Client: My target is a PDZ domain of the Escherichia coli protease RseP: IEPVLENVQPNSAASKAGLQAGDRIVKVDGQPLTQWVTFVMLVRDNPGKSLALEIERQGSPLSLTLIPESKPGNGKAIGFVGIEPKVI

The starting binder is a nanobody: EVQLVESGGGVVQPGRSLRLSCAASGFTFSSYTMHWVRQAPGKGLEWIGNIDPGGSTNYNPSLKSLVTISRDDSTNTLYLQMNSLRAEDTAIYYCARVNDRETKNDDDDSSWGKGTLVTVSS

The two are predicted to dock like this:
């Protein structure tokens, strides 16, 4: 699954960061990202931590800051941002 | 509860081969695409590849010649075969199940394991 957003939940960390449906995540903290799975792992491992996103919106680059919300997990806090991937 | 436990890591010399295992429980392993991901010290997560329920694999192009992913659905085990190891392959290696449906409402903290450390040392 490519790291392209299908949906952004209202009033979520992703919405507050300015993410929109159709955005492609290109880099996180300067590291290239090509797979949805690595984005999910980064989000879950970084509750409350600022992630510097580079995205592609309608073919144009844009930089955003994403701060995952913290929620309880299995014995530790996990990050959550409120997005769904485009699935082909 | 979903559990993924990686094993098979250790110290290996450059040029050698190593096979990692991932024991899965708490879900229908045969129905999920499974991934290997690694993290070198001080670096971000790097996707290695995946394997679909039908056995089709996809690999990170930069690692394609080094790695082979396989699965054994009868033992709920995912494998990563690594060949011609180099110092830059030193990392913690994770197996992962990713919830393709929604990331926002997945509260299962066991979607990837704690990892197994591979150290390639000359």
């Amino acid at each position: 699954i490519e790291p392209v957003l299908e949906n952004v939940q209202p009033n979520s960390a992703a919405s507050k960061a300015g993410l929109q449906a159709g955005d492609r995540i290109v880099k996180v903290d300067g590291q290239p990202l090509t797979q949805w799975v690595t984005f999910v792992m980064l989000v879950r491992d970084n509750p409350g931590k600022s992630l510097a996103l580079e995205i592609e919106r309608q073919g144009s680059p844009l930089s955003l800051t994403l701060i995952p919300e913290s929620k309880p997990g299995n014995g530790k806090a996990i990050g959550f941002v409120g997005i769904e991937p485009k699935v082909i | 509860e979903v559990q993924l436990v990686e094993s098979g890591g250790g110290v290996v010399q450059p040029g050698r081969s190593l096979r990692l295992s991932c024991a899965a429980s708490g879900f229908t392993f045969s129905s999920y695409t499974m991934h290997w991901v690694r993290q070198a010290p001080g670096k971000g997560l790097e996707w290695i590849g995946n394997i679909d329920p039908g056995g089709s694999t996809n690999y990170n192009p930069s690692l394609k010649s080094l790695v082979t992913i396989s699965r054994d659905d009868s033992t709920n085990t995912l494998y990563l075969q690594m060949n011609s190891l180099r110092a830059e392959d030193t990392a913690i290696y994770y197996c992962a199940r990713v919830n393709d449906r929604e990331t926002k409402n997945d509260d299962d903290d066991s979607s990837w394991g704690k990892g197994t450390l591979v150290t390639v040392s000359s």

How does it sit?

Consultant: All structures and binding outcomes here come from computation rather than experiment. Numbering runs sequentially along each chain, not by an antibody scheme.

The binder's framework residues V37, L45, W47, Y94 and W112 cover the target's Q35 and a helix carrying V37, T38, V40, M41, L42 and R44. H35 in CDR1 and V98 in CDR3 also rest on target V37. Further along CDR3, D100 meets target I1, and D106 makes a backbone hydrogen bond with target R44.

Client: Binder H35 leans on target V37, and D109 in CDR3 grazes target R44. Is H35L+D109E tolerated without loss of affinity?

Consultant: No, predicted affinity falls. No reliable pose emerges, so contacts cannot tell us which substitution is responsible.

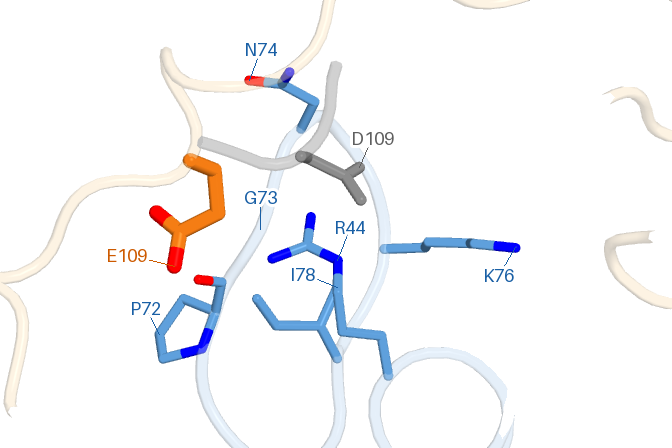
D109E, old side chain gray and new orange, with target R44, N74, K76 and I78 in blue. The close-ups each come from a single predicted structure, whose polar contacts are dashed; a bond that most other predictions lack is treated as absent in the text.

Client: In CDR3, A96 skims target V37 and M41, while V98 rests on that valine. Is A96W+V98W likely to strengthen binding?

Consultant: No, it probably weakens it, and the modelled placement is uncertain. Two tryptophans may be too bulky so close to the helix.

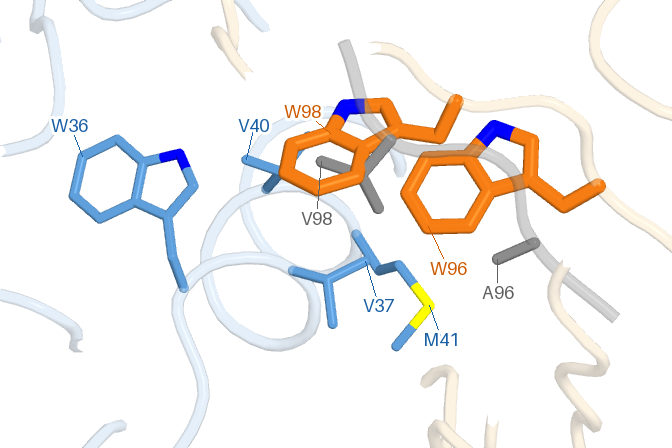
A96W+V98W with target W36, V37, V40 and M41.

Client: Binder H35 and A96 both lie by target V37. What happens to binding if we go with H35W+A96I?

Consultant: Predicted binding gets weaker, with no dependable pose. Both side chains grow, so crowding is plausible, though neither can be singled out.

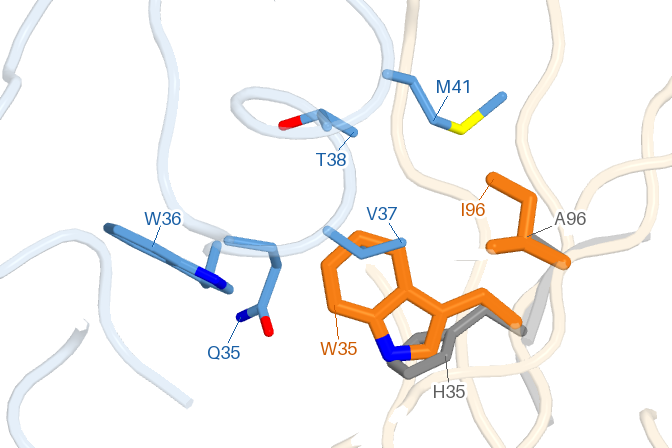
H35W+A96I laid onto the parent's pose, with target Q35, V37 and M41.

Client: K104 in CDR3 brushes target Q9, K71, F80, I83 and E84. Does K104R do anything to binding at all?

Consultant: Not really, it's predicted to be neutral. Arginine only grazes target F80, suggesting that neither side chain contributes much here.

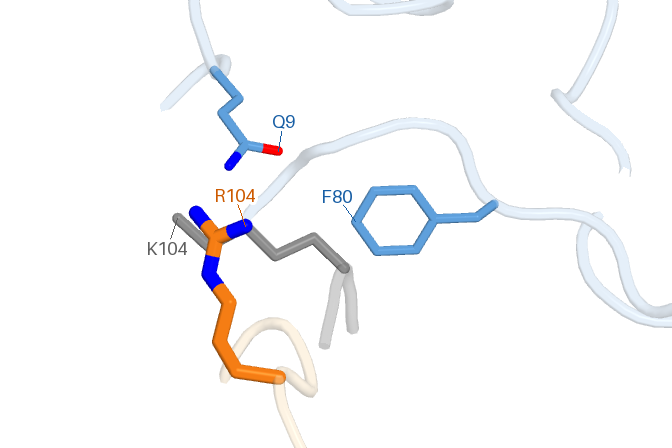
K104R with target Q9 and F80, the parent laid onto the new pose.

Client: Binder D109 only just reaches target R44. Does the D109T variant bind more tightly than the parent?

Consultant: No, computed binding is essentially unchanged. Threonine keeps that faint contact, so the negative charge seems dispensable.

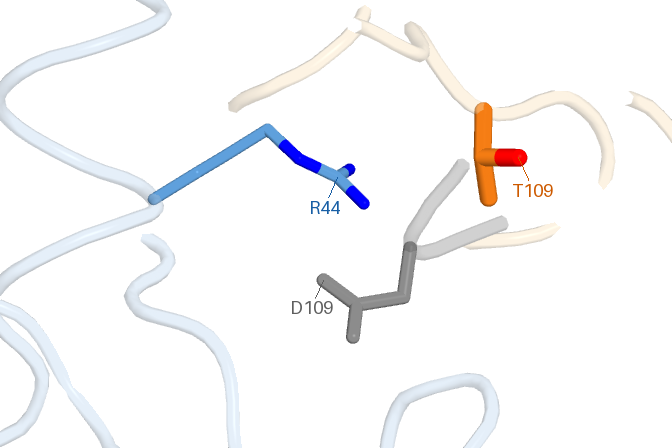
D109T with target R44, the parent laid onto the new pose.

Client: N99 in CDR3 has no consistent target contact. How does N99S stack up against the parent?

Consultant: Roughly level in the predictions. Serine skims target W36 and V40. Binder E102 now meets target V40 and bonds backbone to backbone with G82 and I83, while binder V37 leaves target T38. The rearrangement brings no evident net benefit.

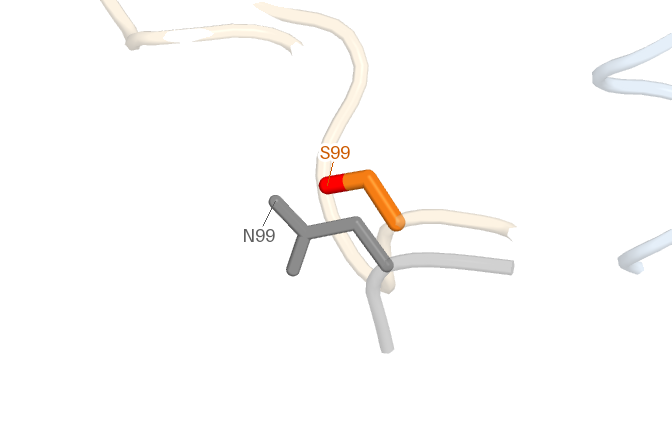
N99S, with no target residue close enough to draw.

Client: Binder V98 sits against target V37, and D109 lightly touches target R44. Is V98Y+D109L tolerated without loss of affinity?

Consultant: No, affinity is expected to drop, and the pose is unsettled. Since D109T is neutral, I suspect the bulky tyrosine, but this pair doesn't isolate it.

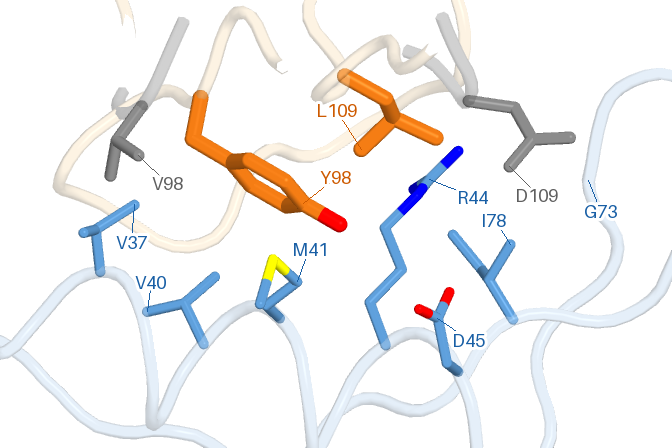
V98Y+D109L with target V37, V40, M41 and R44.

Client: Binder D106 has that backbone hydrogen bond with target R44. Is D106E likely to strengthen binding?

Consultant: No, probably neutral. In the model, glutamate loses the bond and merely brushes target K71 and F80, so that bond appears unimportant.

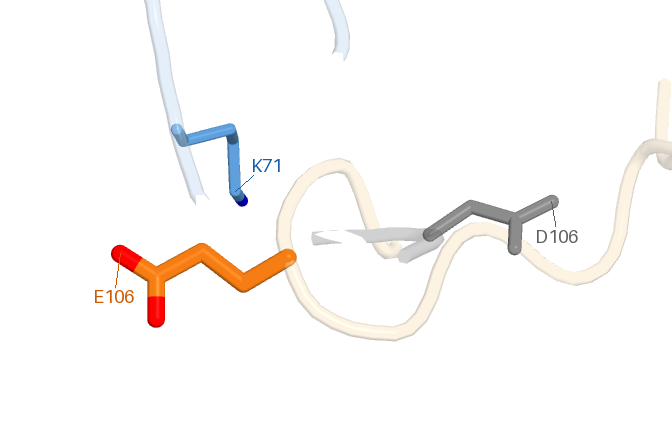
D106E with target K71, the parent laid onto the new pose.

Client: Binder K104 hovers around target Q9 and F80, and D106 bonds to target R44. What happens with K104F+D106E?

Consultant: Nothing really; predicted binding is roughly unchanged. Phenylalanine settles against target Q9 and G82, and glutamate grazes K71. That surface may offer a ring little hydrophobic burial.

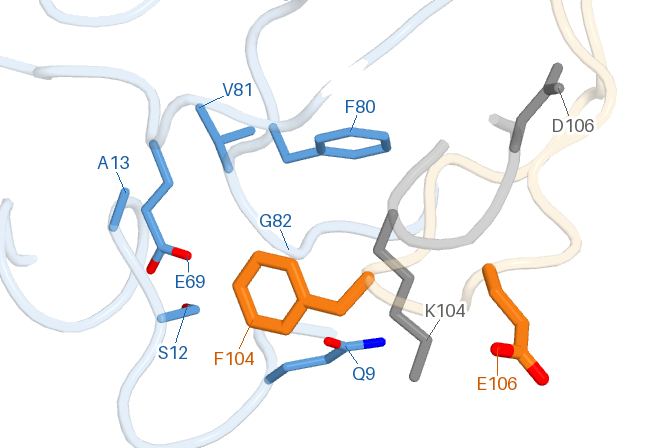
K104F+D106E with target Q9, F80 and G82.

Client: With binder V98 on target V37 and K104 loosely by target F80, does V98I+K104P do anything to binding?

Consultant: Yes, it weakens predicted binding and leaves no trustworthy pose. Isoleucine might crowd the helix, or proline might distort CDR3.

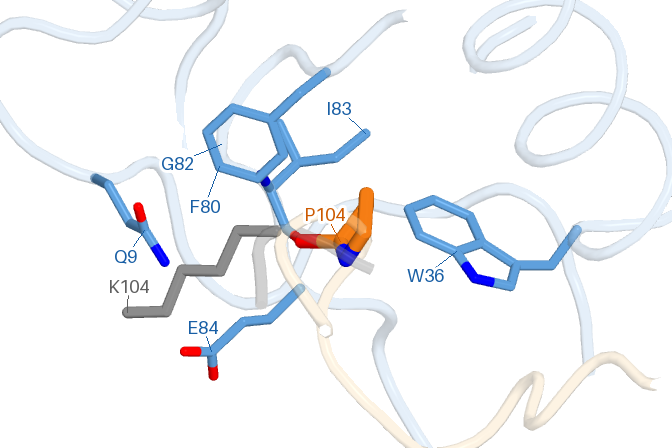
K104P with target Q9, F80, G82, I83 and E84.

Client: E102 in CDR3 makes no lasting target contact. Does the E102L variant bind more tightly than the parent, still our starting design?

Consultant: Yes, it is predicted to bind more tightly, and it becomes the parent. Leucine nestles among target W36, F39, V40, V43, R44, V81 and I83, and its backbone hydrogen-bonds to the backbones of V81, G82 and I83. This largely hydrophobic pocket probably suits leucine because burying glutamate's charge is costly.

Binder D100 also gains contact with target W36 and P85, including a backbone bond with W36. Meanwhile binder Y94 leaves target M41, and binder W112 leaves target V40.

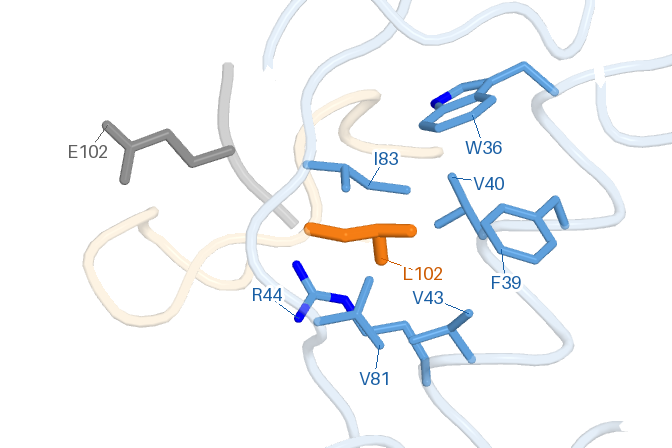
E102L with target W36, F39, V40, V43, V81 and I83, the previous parent laid onto the new pose.

Client: Binder K104 now lies on target F80 and has a backbone bond with K71. D108 in CDR3 forms a salt bridge with target R44 and touches I78. How does K104W+D108F stack up?

Consultant: Roughly level on computed binding. Tryptophan keeps lysine's contacts and adds packing against target K71 and P72, while phenylalanine finds no steady partner. Gain and loss may cancel, or both may be small.

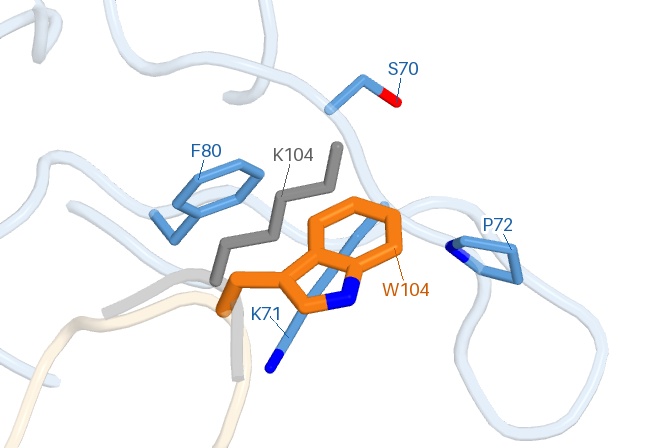
K104W with target S70, K71, P72 and F80.

Client: Given binder K104's contacts with target K71 and F80, is K104L tolerated without loss of affinity?

Consultant: Yes, with predicted affinity unchanged. Leucine preserves both, although binder D100 loses its packing against target W36. Neither contact seems to require lysine.

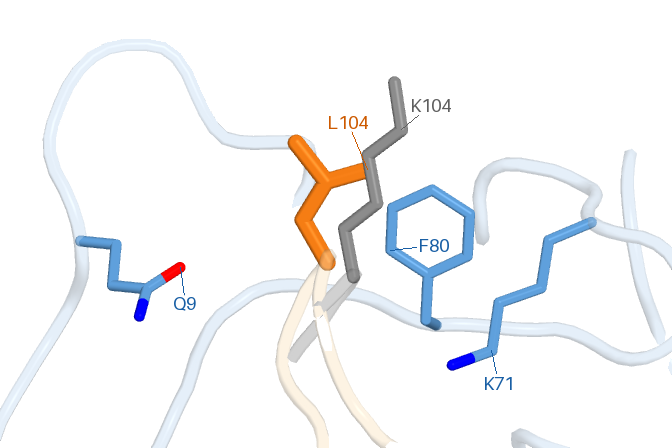
K104L with target Q9, K71 and F80.

Client: Binder D100 touches target I1, W36 and P85, with a backbone bond to W36. T103 in CDR3 touches target Q9 and G82, with a backbone bond to K71. Is D100P+T103Y likely to strengthen binding?

Consultant: Yes, the predicted gain is large, and this becomes the parent. Tyrosine keeps threonine's contacts, extends over target I83 and E84, and hydrogen-bonds to N7 and E84. Proline retains target I1, P85 and the W36 bond. A backbone bond with target R44 passes from binder R101 to S110, and binder L102 loses target W36.

Tyrosine plausibly suits this strand surface by combining a broad ring with a polar tip, while proline may stiffen the loop. Their shares can't be separated.

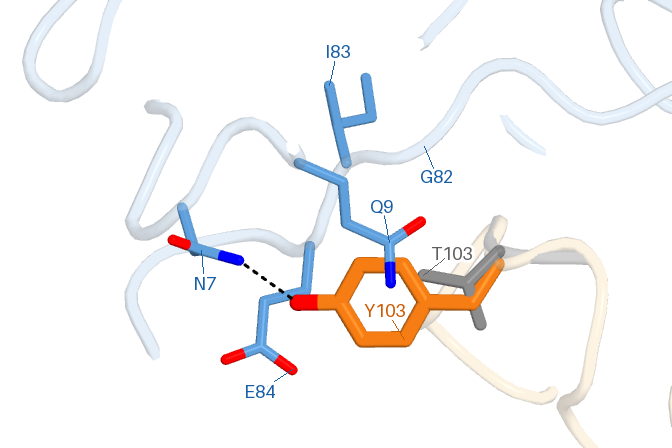
T103Y with target N7, Q9, G82, I83 and E84.

Client: Binder R101 rests on target E84, and Y103 spans that patch around target N7 and E84. What happens if we go with R101K+Y103G?

Consultant: Modelled binding gets weaker. Lysine keeps target E84 and adds a backbone bond with R44, but glycine makes only glancing contacts. Binder D106 bonds with target K71 yet approaches the like-charged E84, binder W112 bonds with target D45, and binder S110 loses its bond. Removing the tyrosine is the likeliest cause, though it isn't isolated.

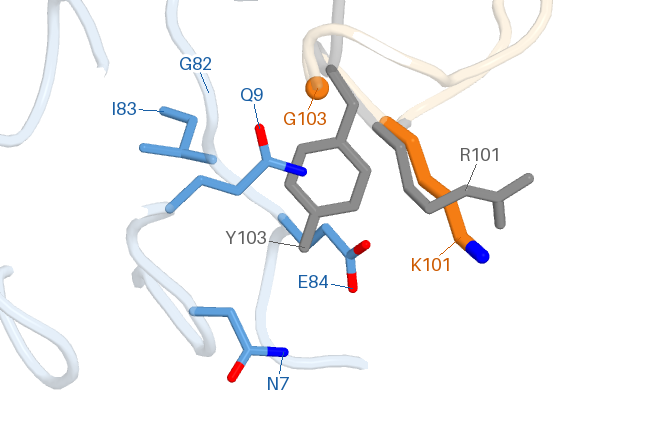
R101K+Y103G with target N7, Q9, G82, I83 and E84.

Client: N58 in CDR2 has no stable target contact, while binder K104 still meets target K71 and F80. Does N58D+K104E do anything at all?

Consultant: Yes, it strengthens predicted binding and becomes the parent. Aspartate finds no regular partner, and glutamate keeps lysine's contacts. Binder R101 regains its bond with target R44, and L102 its contact with target W36. Binder Y103 and S110 lose their backbone bonds with target K71 and R44, respectively.

A negative charge may be more comfortable beside target K71, but the contacts don't settle it, and N58D could contribute.

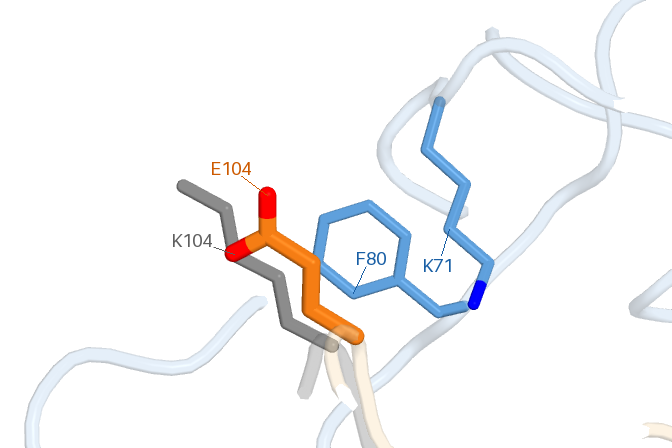
K104E with target K71 and F80.

Client: Binder L102 fills the hydrophobic pocket, and Y103 bonds to target N7 and E84. Does the L102I+Y103I variant bind more tightly than the parent?

Consultant: No, predicted binding is far weaker. Binder I102 stays in the pocket and picks up target F80, but loses R44 and the V81 backbone bond. Binder I103 touches only target E84, and R101 loses its bond with target R44. Isoleucine lacks tyrosine's reach and hydroxyl, and its branching near the backbone may disturb the loop. Either substitution could matter.

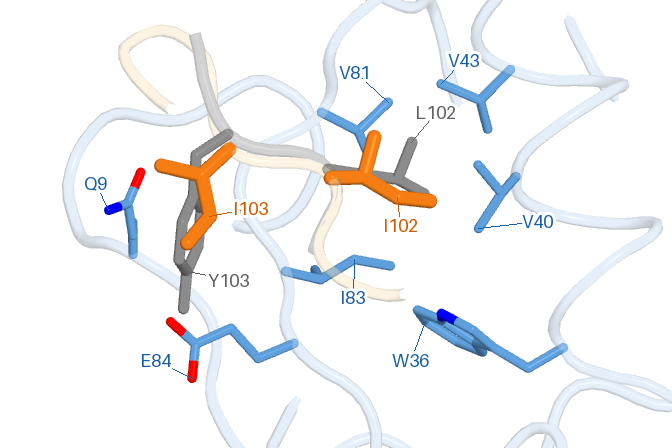
L102I+Y103I with target W36, V40, V43, V81, I83 and E84.

Client: Which design comes out best overall?

Consultant: The one carrying N58D+D100P+E102L+T103Y+K104E, predicted to bind far better than the start, with a confidently modelled interface: EVQLVESGGGVVQPGRSLRLSCAASGFTFSSYTMHWVRQAPGKGLEWIGNIDPGGSTDYNPSLKSLVTISRDDSTNTLYLQMNSLRAEDTAIYYCARVNPRLYENDDDDSSWGKGTLVTVSS

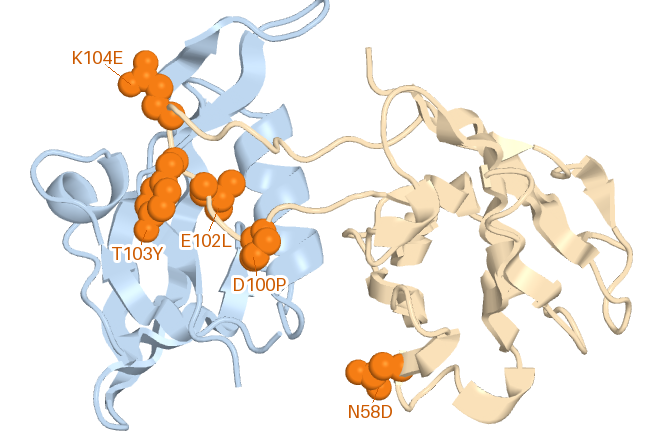
The final complex, target pale blue and binder pale orange, with side chains that differ from the start as orange spheres.

Client: So what does this target want from a binder?

Consultant: The predictions favor a CDR3 that puts leucine at 102 into the pocket beside the target's helix, with its backbone paired to target V81, G82 and I83. That is the only gain traced to a single substitution. They also favor tyrosine at 103, reaching target N7 and E84, together with proline at 100. Binder position 104 accepts varied side chains, with glutamate favored alongside D58.

On the helix itself, they favor keeping the binder's H35, A96 and V98, next to the hydrophobic framework surface of V37, L45, W47 and W112. They argue against replacing H35, adding bulk at 96 or 98, putting proline at 104, or giving up the leucine and tyrosine at 102 and 103, although each of these warnings rests on paired substitutions.